Q: What is the target?

A: It is a DUF971 domain-containing protein from Luteibacter anthropi, or possibly one domain of it. The binder is a nanobody. Every structure and outcome here is computed, not measured.

Q: Here is the target sequence: MSRPRPLDITLHQASRVLEVVFDNGERFRLPYEYLRVNSPSAEVQGHGPGQKVLVSGKRHVGISAVEPTGHYGVLLRFDDGHASGIFGWDTLHDLGRAYESAWPAYLAQLEEKGLSRE

And here is the starting nanobody: QVQLQESGGGLVQAGGSLRLSCAASRSDTLLDLVNWYRQPPGMQRELVATIFSPQVIKYADSVKGRFTISRDRARNTVYLQMNSLKPEDTGVYYCNADIWEPGEDDPDDYWGQGTQVTVSS

Where do they meet?

A: With each chain numbered sequentially, binder CDR2 lies across the target strands bearing D8 to L11 and V66 to P68, and reaches P6 and helix residue W89. CDR3 meets target R5, H71 and Y72.

Q: Were the binder to carry D32V/Q55D, how would it fare against the starting design?

A: Likely better, so both substitutions stay. In CDR2, Q55 touches target T10 and hydrogen-bonds to the L11 backbone; the shorter D55 keeps that bond and rests against L11 instead. Binder S53 loses target D8, while F52 gains it. CDR1 position 32 makes no lasting contact either way, and neither substitution can be credited alone.

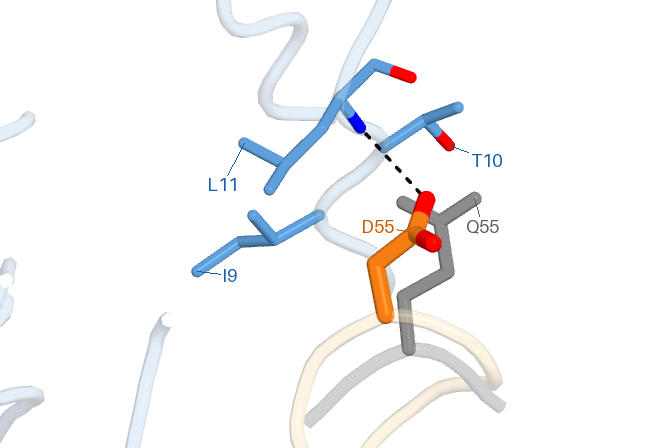
Binder Q55D beside target I9, T10 and L11, with the old side chain gray, the new one orange and target residues blue. In every panel, a dashed line is a polar contact in that particular model; only those that persist from model to model count as bonds in the text.

Q: Could T50V give a tighter hold than the best design so far?

A: Yes, a tighter hold is predicted, and V50 is kept. Both residues lie against target P68, but valine replaces a hydroxyl with a methyl, which probably suits the nonpolar proline ring. Binder L33 also gains target H71, while P107 replaces W100 against target R5.

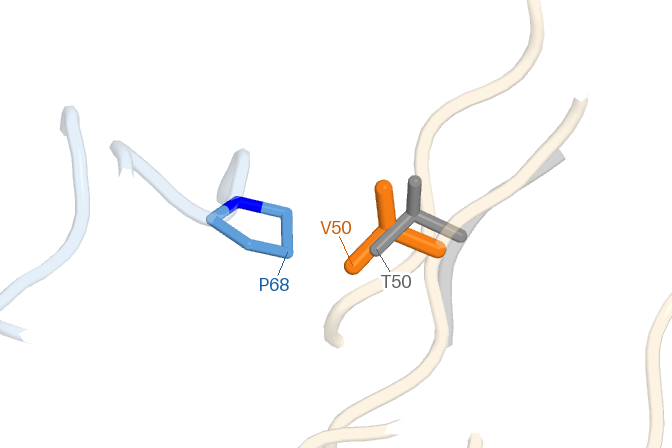
Binder T50V beside target P68.

Q: Is F52A/I57F harmful or helpful?

A: Very harmful, by prediction, and the pair is dropped. No reliable binding pose emerges. Binder F52 spans target P6, L7, D8, I9 and W89, whereas I57 only grazes V66 and P68. Losing the broadly engaged ring is the likelier cause, though this step cannot separate the two.

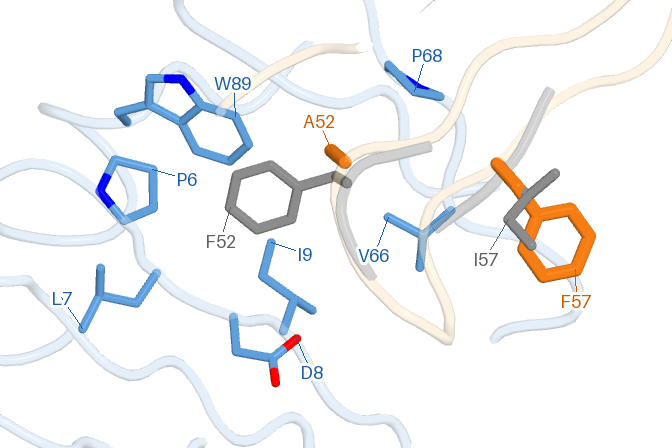
Binder F52A/I57F with target P6 to I9, V66, P68 and W89.

Q: Does L30R/V50A/P107A make the association less stable?

A: No, it is predicted to become far more stable, and all three are carried forward. In CDR1, L30 leans on target L7, whereas R30 hydrogen-bonds to its backbone. A50 still meets P68, and A107 largely lets go of R5. Binder I57 gains a backbone-to-backbone bond with target V66, K58 meets E67, and N96 hydrogen-bonds to H71. The smaller side chains may let the surfaces settle closer, but the credit is shared.

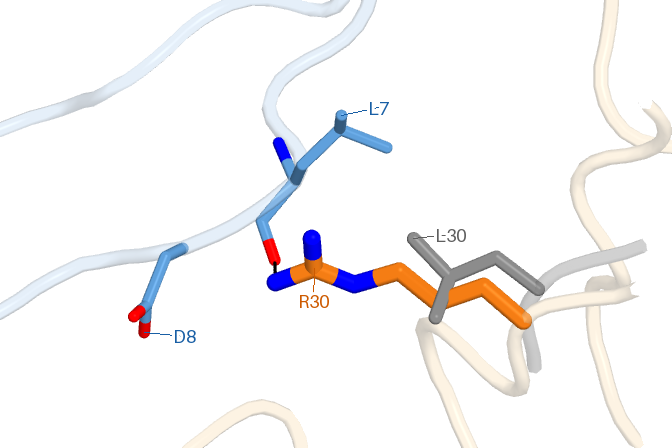
Binder L30R beside target L7 and D8.

Q: How would a binder with N96H compare with the best design so far?

A: Likely worse, so N96 stays. This CDR3 asparagine hydrogen-bonds to target H71, which histidine only brushes. Contacts from binder V32 to L7 and A50 to P68 also vanish, suggesting that the bulkier ring disturbs the wider fit.

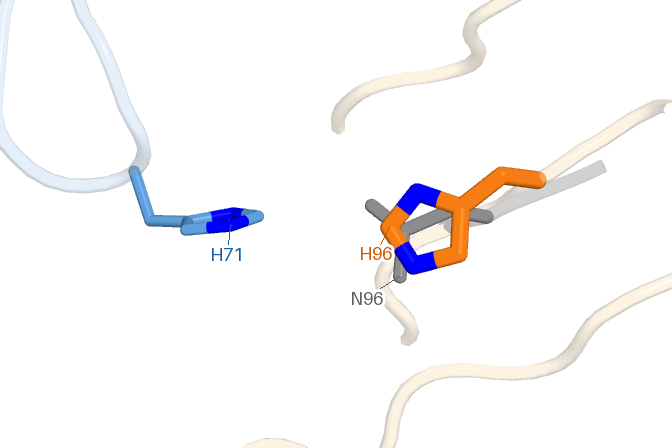
Binder N96H beside target H71.

Q: Could W100F tighten the hold?

A: Yes, it is predicted to, and it joins the design. In CDR3, W100 rests on target L7; phenylalanine keeps that contact and adds D23. The smaller ring may fit this spot more neatly, even though binder R73 loses a salt bridge to target D8.

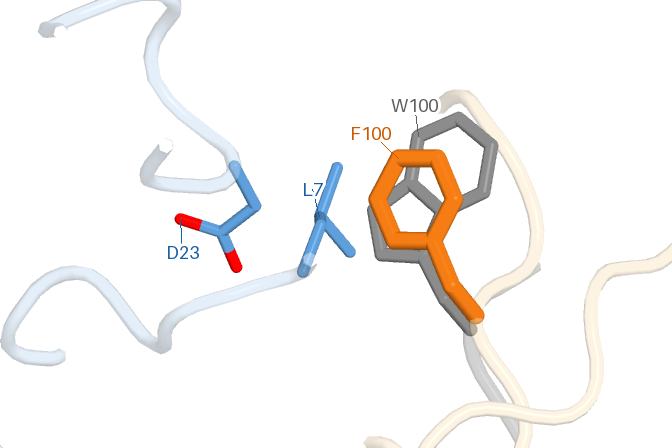
Binder W100F beside target L7 and D23.

Q: Is N96S helpful or harmful?

A: Strongly harmful, the predictions say, so it is set aside. Serine seems too short to bond with target H71. Binder L33 also loses H71, V32 loses L7, and R30 trades its L7 backbone bond for simple contact. With both a larger and a smaller residue faring worse, asparagine's reach and amide group appear well matched here.

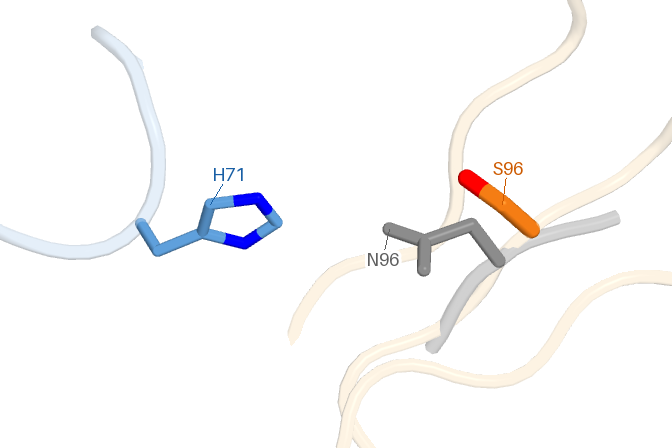
Binder N96S beside target H71.

Q: Does D55P/K58Y destabilize the complex?

A: Yes, it is computed to be far less stable, and neither is kept. Proline still touches target L11 but cannot reproduce D55's hydrogen bond to the backbone. Y58 lies against target E67 as lysine does, without the complementary charge. Either loss could matter, and new salt bridges from binder R30 and R73 to target D8 do not compensate.

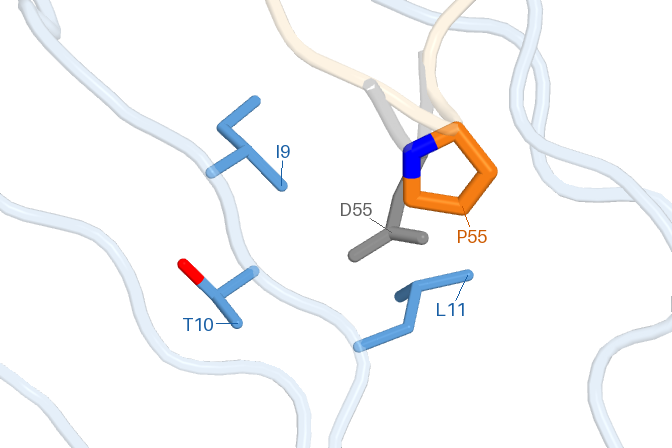
Binder D55P beside target I9, T10 and L11.

Q: Were the binder to carry L31F/D55T/D109E, how would it do?

A: Likely far worse than the best design so far, which stands. T55 bonds to the backbone of target I9 instead of L11, and binder V32 loses L7, although D106 gains a salt bridge to R5. Position 31 stays clear of the target, and E109 touches H71 as aspartate does. The shifted hydrogen bond is a plausible but unproven cause.

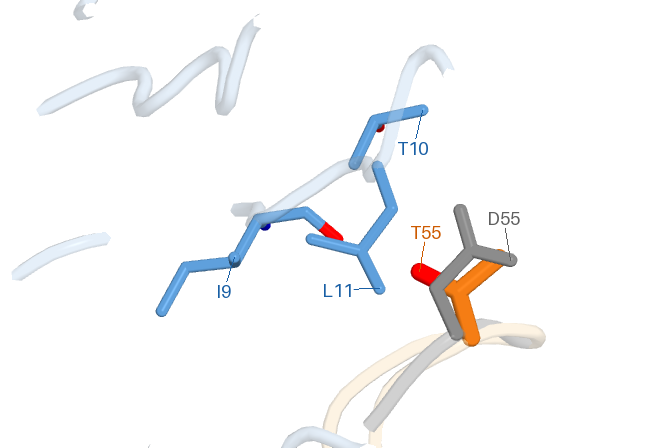
Binder D55T beside target I9, T10 and L11.

Q: Could V32M/V56W/D109T give a firmer grip?

A: No, a far looser one is predicted, and the set is discarded. The variant has no dependable pose. Beforehand, binder V32 touches target L7, D109 touches H71, and V56 nestles among I9, V66 and P68. Tryptophan may be too big for that nonpolar hollow, though the other substitutions could contribute.

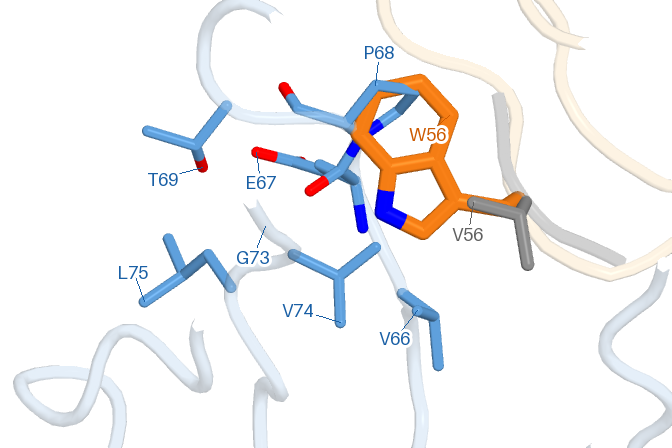
Binder V56W laid onto the earlier design's pose, near target V66 to T69 and G73 to L75.

Q: Is L33I/V56N/F100A harmful or helpful?

A: Severely harmful, as modelled, so none is adopted. Again the binder cannot be placed with confidence. L33 normally meets target P68 and H71, and isoleucine changes its shape. N56 brings a polar amide to the hydrophobic I9, V66 and P68, and A100 removes the ring against L7 and D23. Any of these could be responsible.

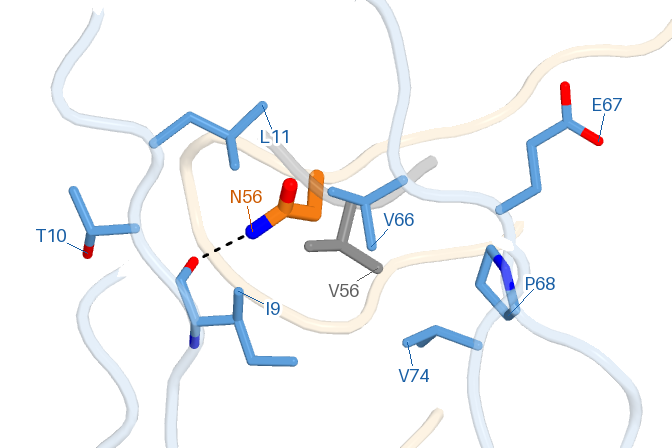
Binder V56N near target I9 to L11, V66 to P68 and V74.

Q: Does E104D make the association less stable?

A: No, predicted stability is about the same, and the best design so far is unchanged. Neither residue at this CDR3 position holds a contact with the target, and the charge is preserved, so little effect makes sense.

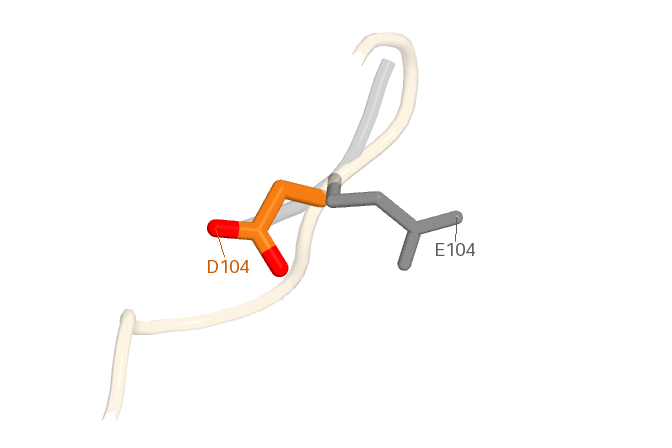
Binder E104D, with no target residue close enough to be drawn.

Q: How would the binder fare with T29V/I57F/E104D?

A: Likely better, and all three are carried forward. Positions 29 and 104 stay off the target, and F57 makes the same backbone bond to V66 as isoleucine, so the contacts don't explain the gain. E104D alone is neutral, which points toward the other two. Tolerance of F57 also implicates F52A in the earlier pair.

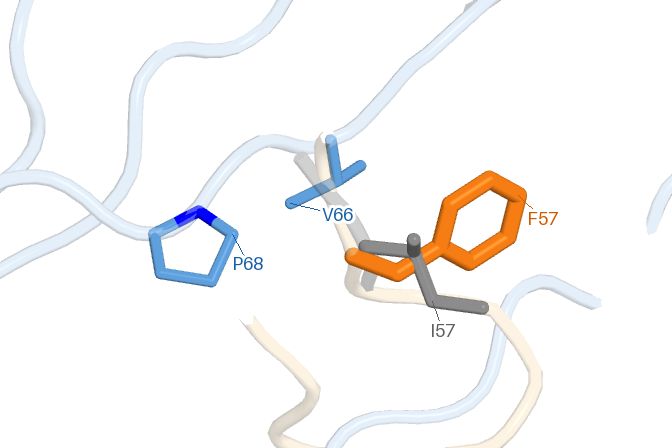
Binder I57F beside target V66 and P68.

Q: Could F52E strengthen the hold?

A: No, the predicted hold is far looser, and F52 remains. No trustworthy pose is found, this time from a single substitution. Glutamate replaces the ring covering target P6 to I9 and W89 with a charge, probably unwelcome on a largely nonpolar patch beside acidic D8.

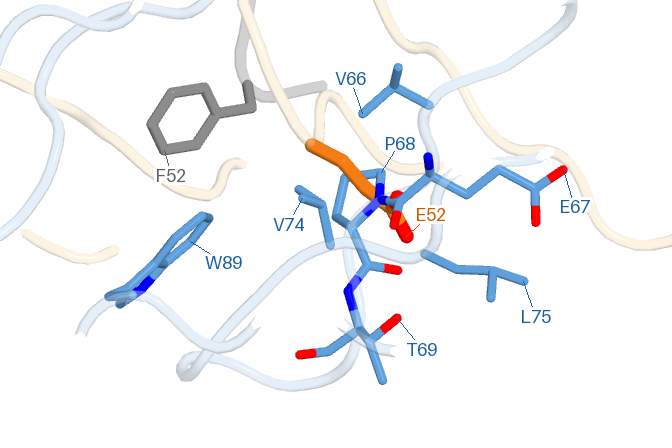
Binder F52E laid onto the earlier design's pose, near target V66 to T69, V74, L75 and W89.

Q: Does D55E/F57L/K58V help or harm?

A: It is predicted to harm greatly, and is left out. E55 keeps both interactions with target L11, and L57 keeps the V66 backbone bond. V58 still touches E67 and P68 but lacks the hydrogen bond that K58 now makes to the P68 backbone. That loss and the missing positive charge may matter, as may glutamate's extra length.

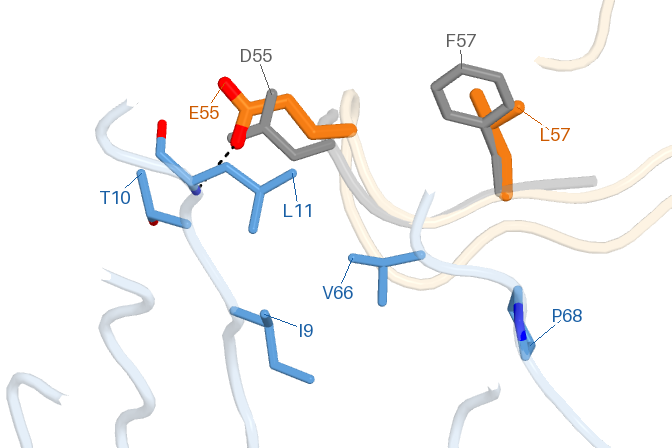
Binder D55E/F57L with target I9 to L11, V66 and P68.

Q: Does R30K/D55N/D98Y make the complex less stable?

A: Yes, far less stable in the prediction, so the design is unchanged. K30 loses the bond to the target L7 backbone, and N55 only skims its neighbors. Y98 still touches H71 but gives up D98's hydrogen bond to it and salt bridge to R5. Binder N96 loses its H71 bond too. With so many polar links gone, no single substitution takes the blame.

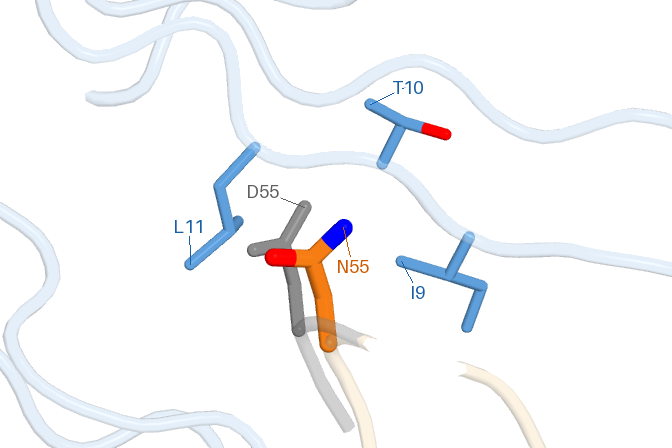
Binder D55N beside target I9, T10 and L11.

Q: Were the binder to carry D55N alone, how would it compare?

A: Likely worse, so D55 stays. Asparagine touches target L11 but loses the backbone hydrogen bond, and a regained salt bridge from binder R73 to D8 does not make up for it. Since the two side chains are similar in size, aspartate's charged carboxylate is probably the better acceptor here.

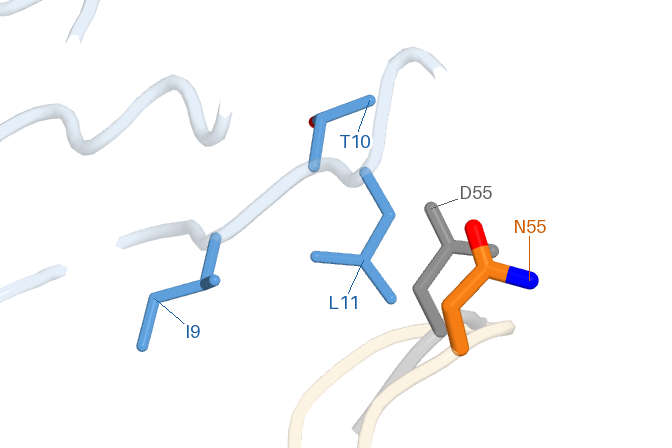
Binder D55N beside target I9, T10 and L11.

Q: Could D55I/F57H give a tighter hold?

A: No, a much looser one is expected, and both are dropped. Isoleucine's side chain cannot hydrogen-bond to target L11, and H57 loses the backbone pairing with V66. Binder R30 shifts its bonding from L7 to P6 and D23, while V32 and L33 lose L7 and H71. The binder seems to slip when both strand attachments go.

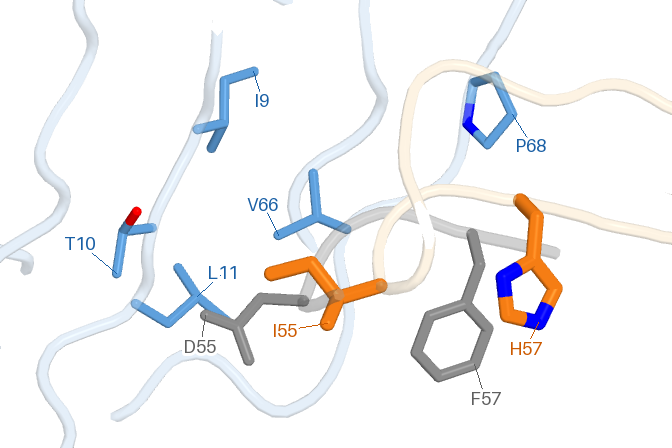
Binder D55I/F57H with target I9 to L11, V66 and P68.

Q: Is V56F/D105Y harmful or helpful?

A: Very harmful, according to the prediction, and it is not retained. No convincing pose forms. Binder D105 only brushes target S2, whereas V56 sits among I9, V66 and P68, so crowding by phenylalanine is the likelier explanation. Position 56 is never changed alone, however.

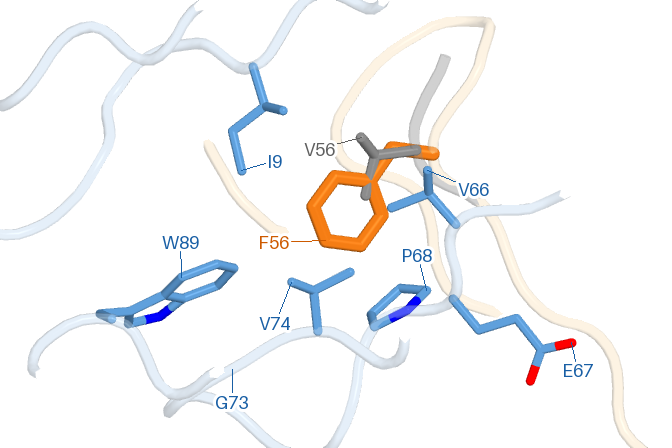
Binder V56F near target I9, V66 to P68, G73, V74 and W89.

Q: Which design is best overall?

A: The one from the T29V/I57F/E104D step. It carries T29V/L30R/D32V/T50A/Q55D/I57F/W100F/E104D/P107A and is predicted to bind far better than the start, with a confidently modelled interface.

Its sequence is: QVQLQESGGGLVQAGGSLRLSCAASRSDVRLVLVNWYRQPPGMQRELVAAIFSPDVFKYADSVKGRFTISRDRARNTVYLQMNSLKPEDTGVYYCNADIFEPGDDDADDYWGQGTQVTVSS

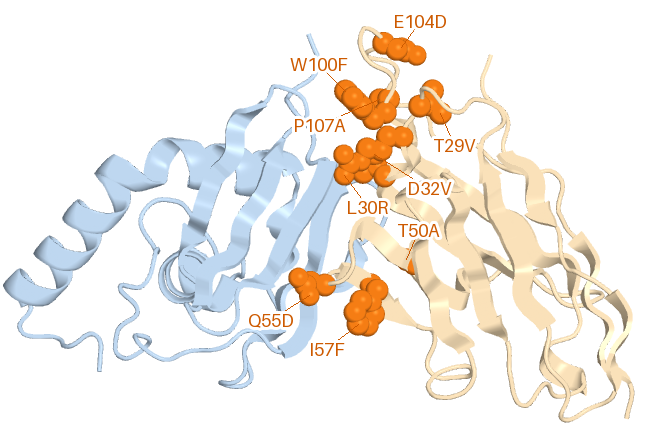
The final complex, with the target pale blue, the binder pale orange and side chains that differ from the start as orange spheres.

Q: What does this target want from a binder?

A: The predictions favor a nonpolar center in CDR2: aromatic F52 over target P6 to I9 and W89, compact V56 among I9, V66 and P68, and a small nonpolar residue at 50 against P68. Binder V32 and F100 cover target L7, and L33 meets P68 and H71.

Around that center, they favor hydrogen bonds to the target's backbone: R30 to L7, S53 to I9, D55 to L11, the main chain of 57 to V66, and K58 to P68. In CDR3, N96 and D98 hold target H71, with D98 also pairing with R5.

They disfavor losing the ring at 52, replacing N96 with histidine or serine, and even the modest change from aspartate to asparagine at 55. Bulky or polar residues at 56 and replacements for K58 also look unfavorable, though that evidence comes only from combined substitutions. Extra salt bridges to target D8 do not appear to offset lost backbone bonds.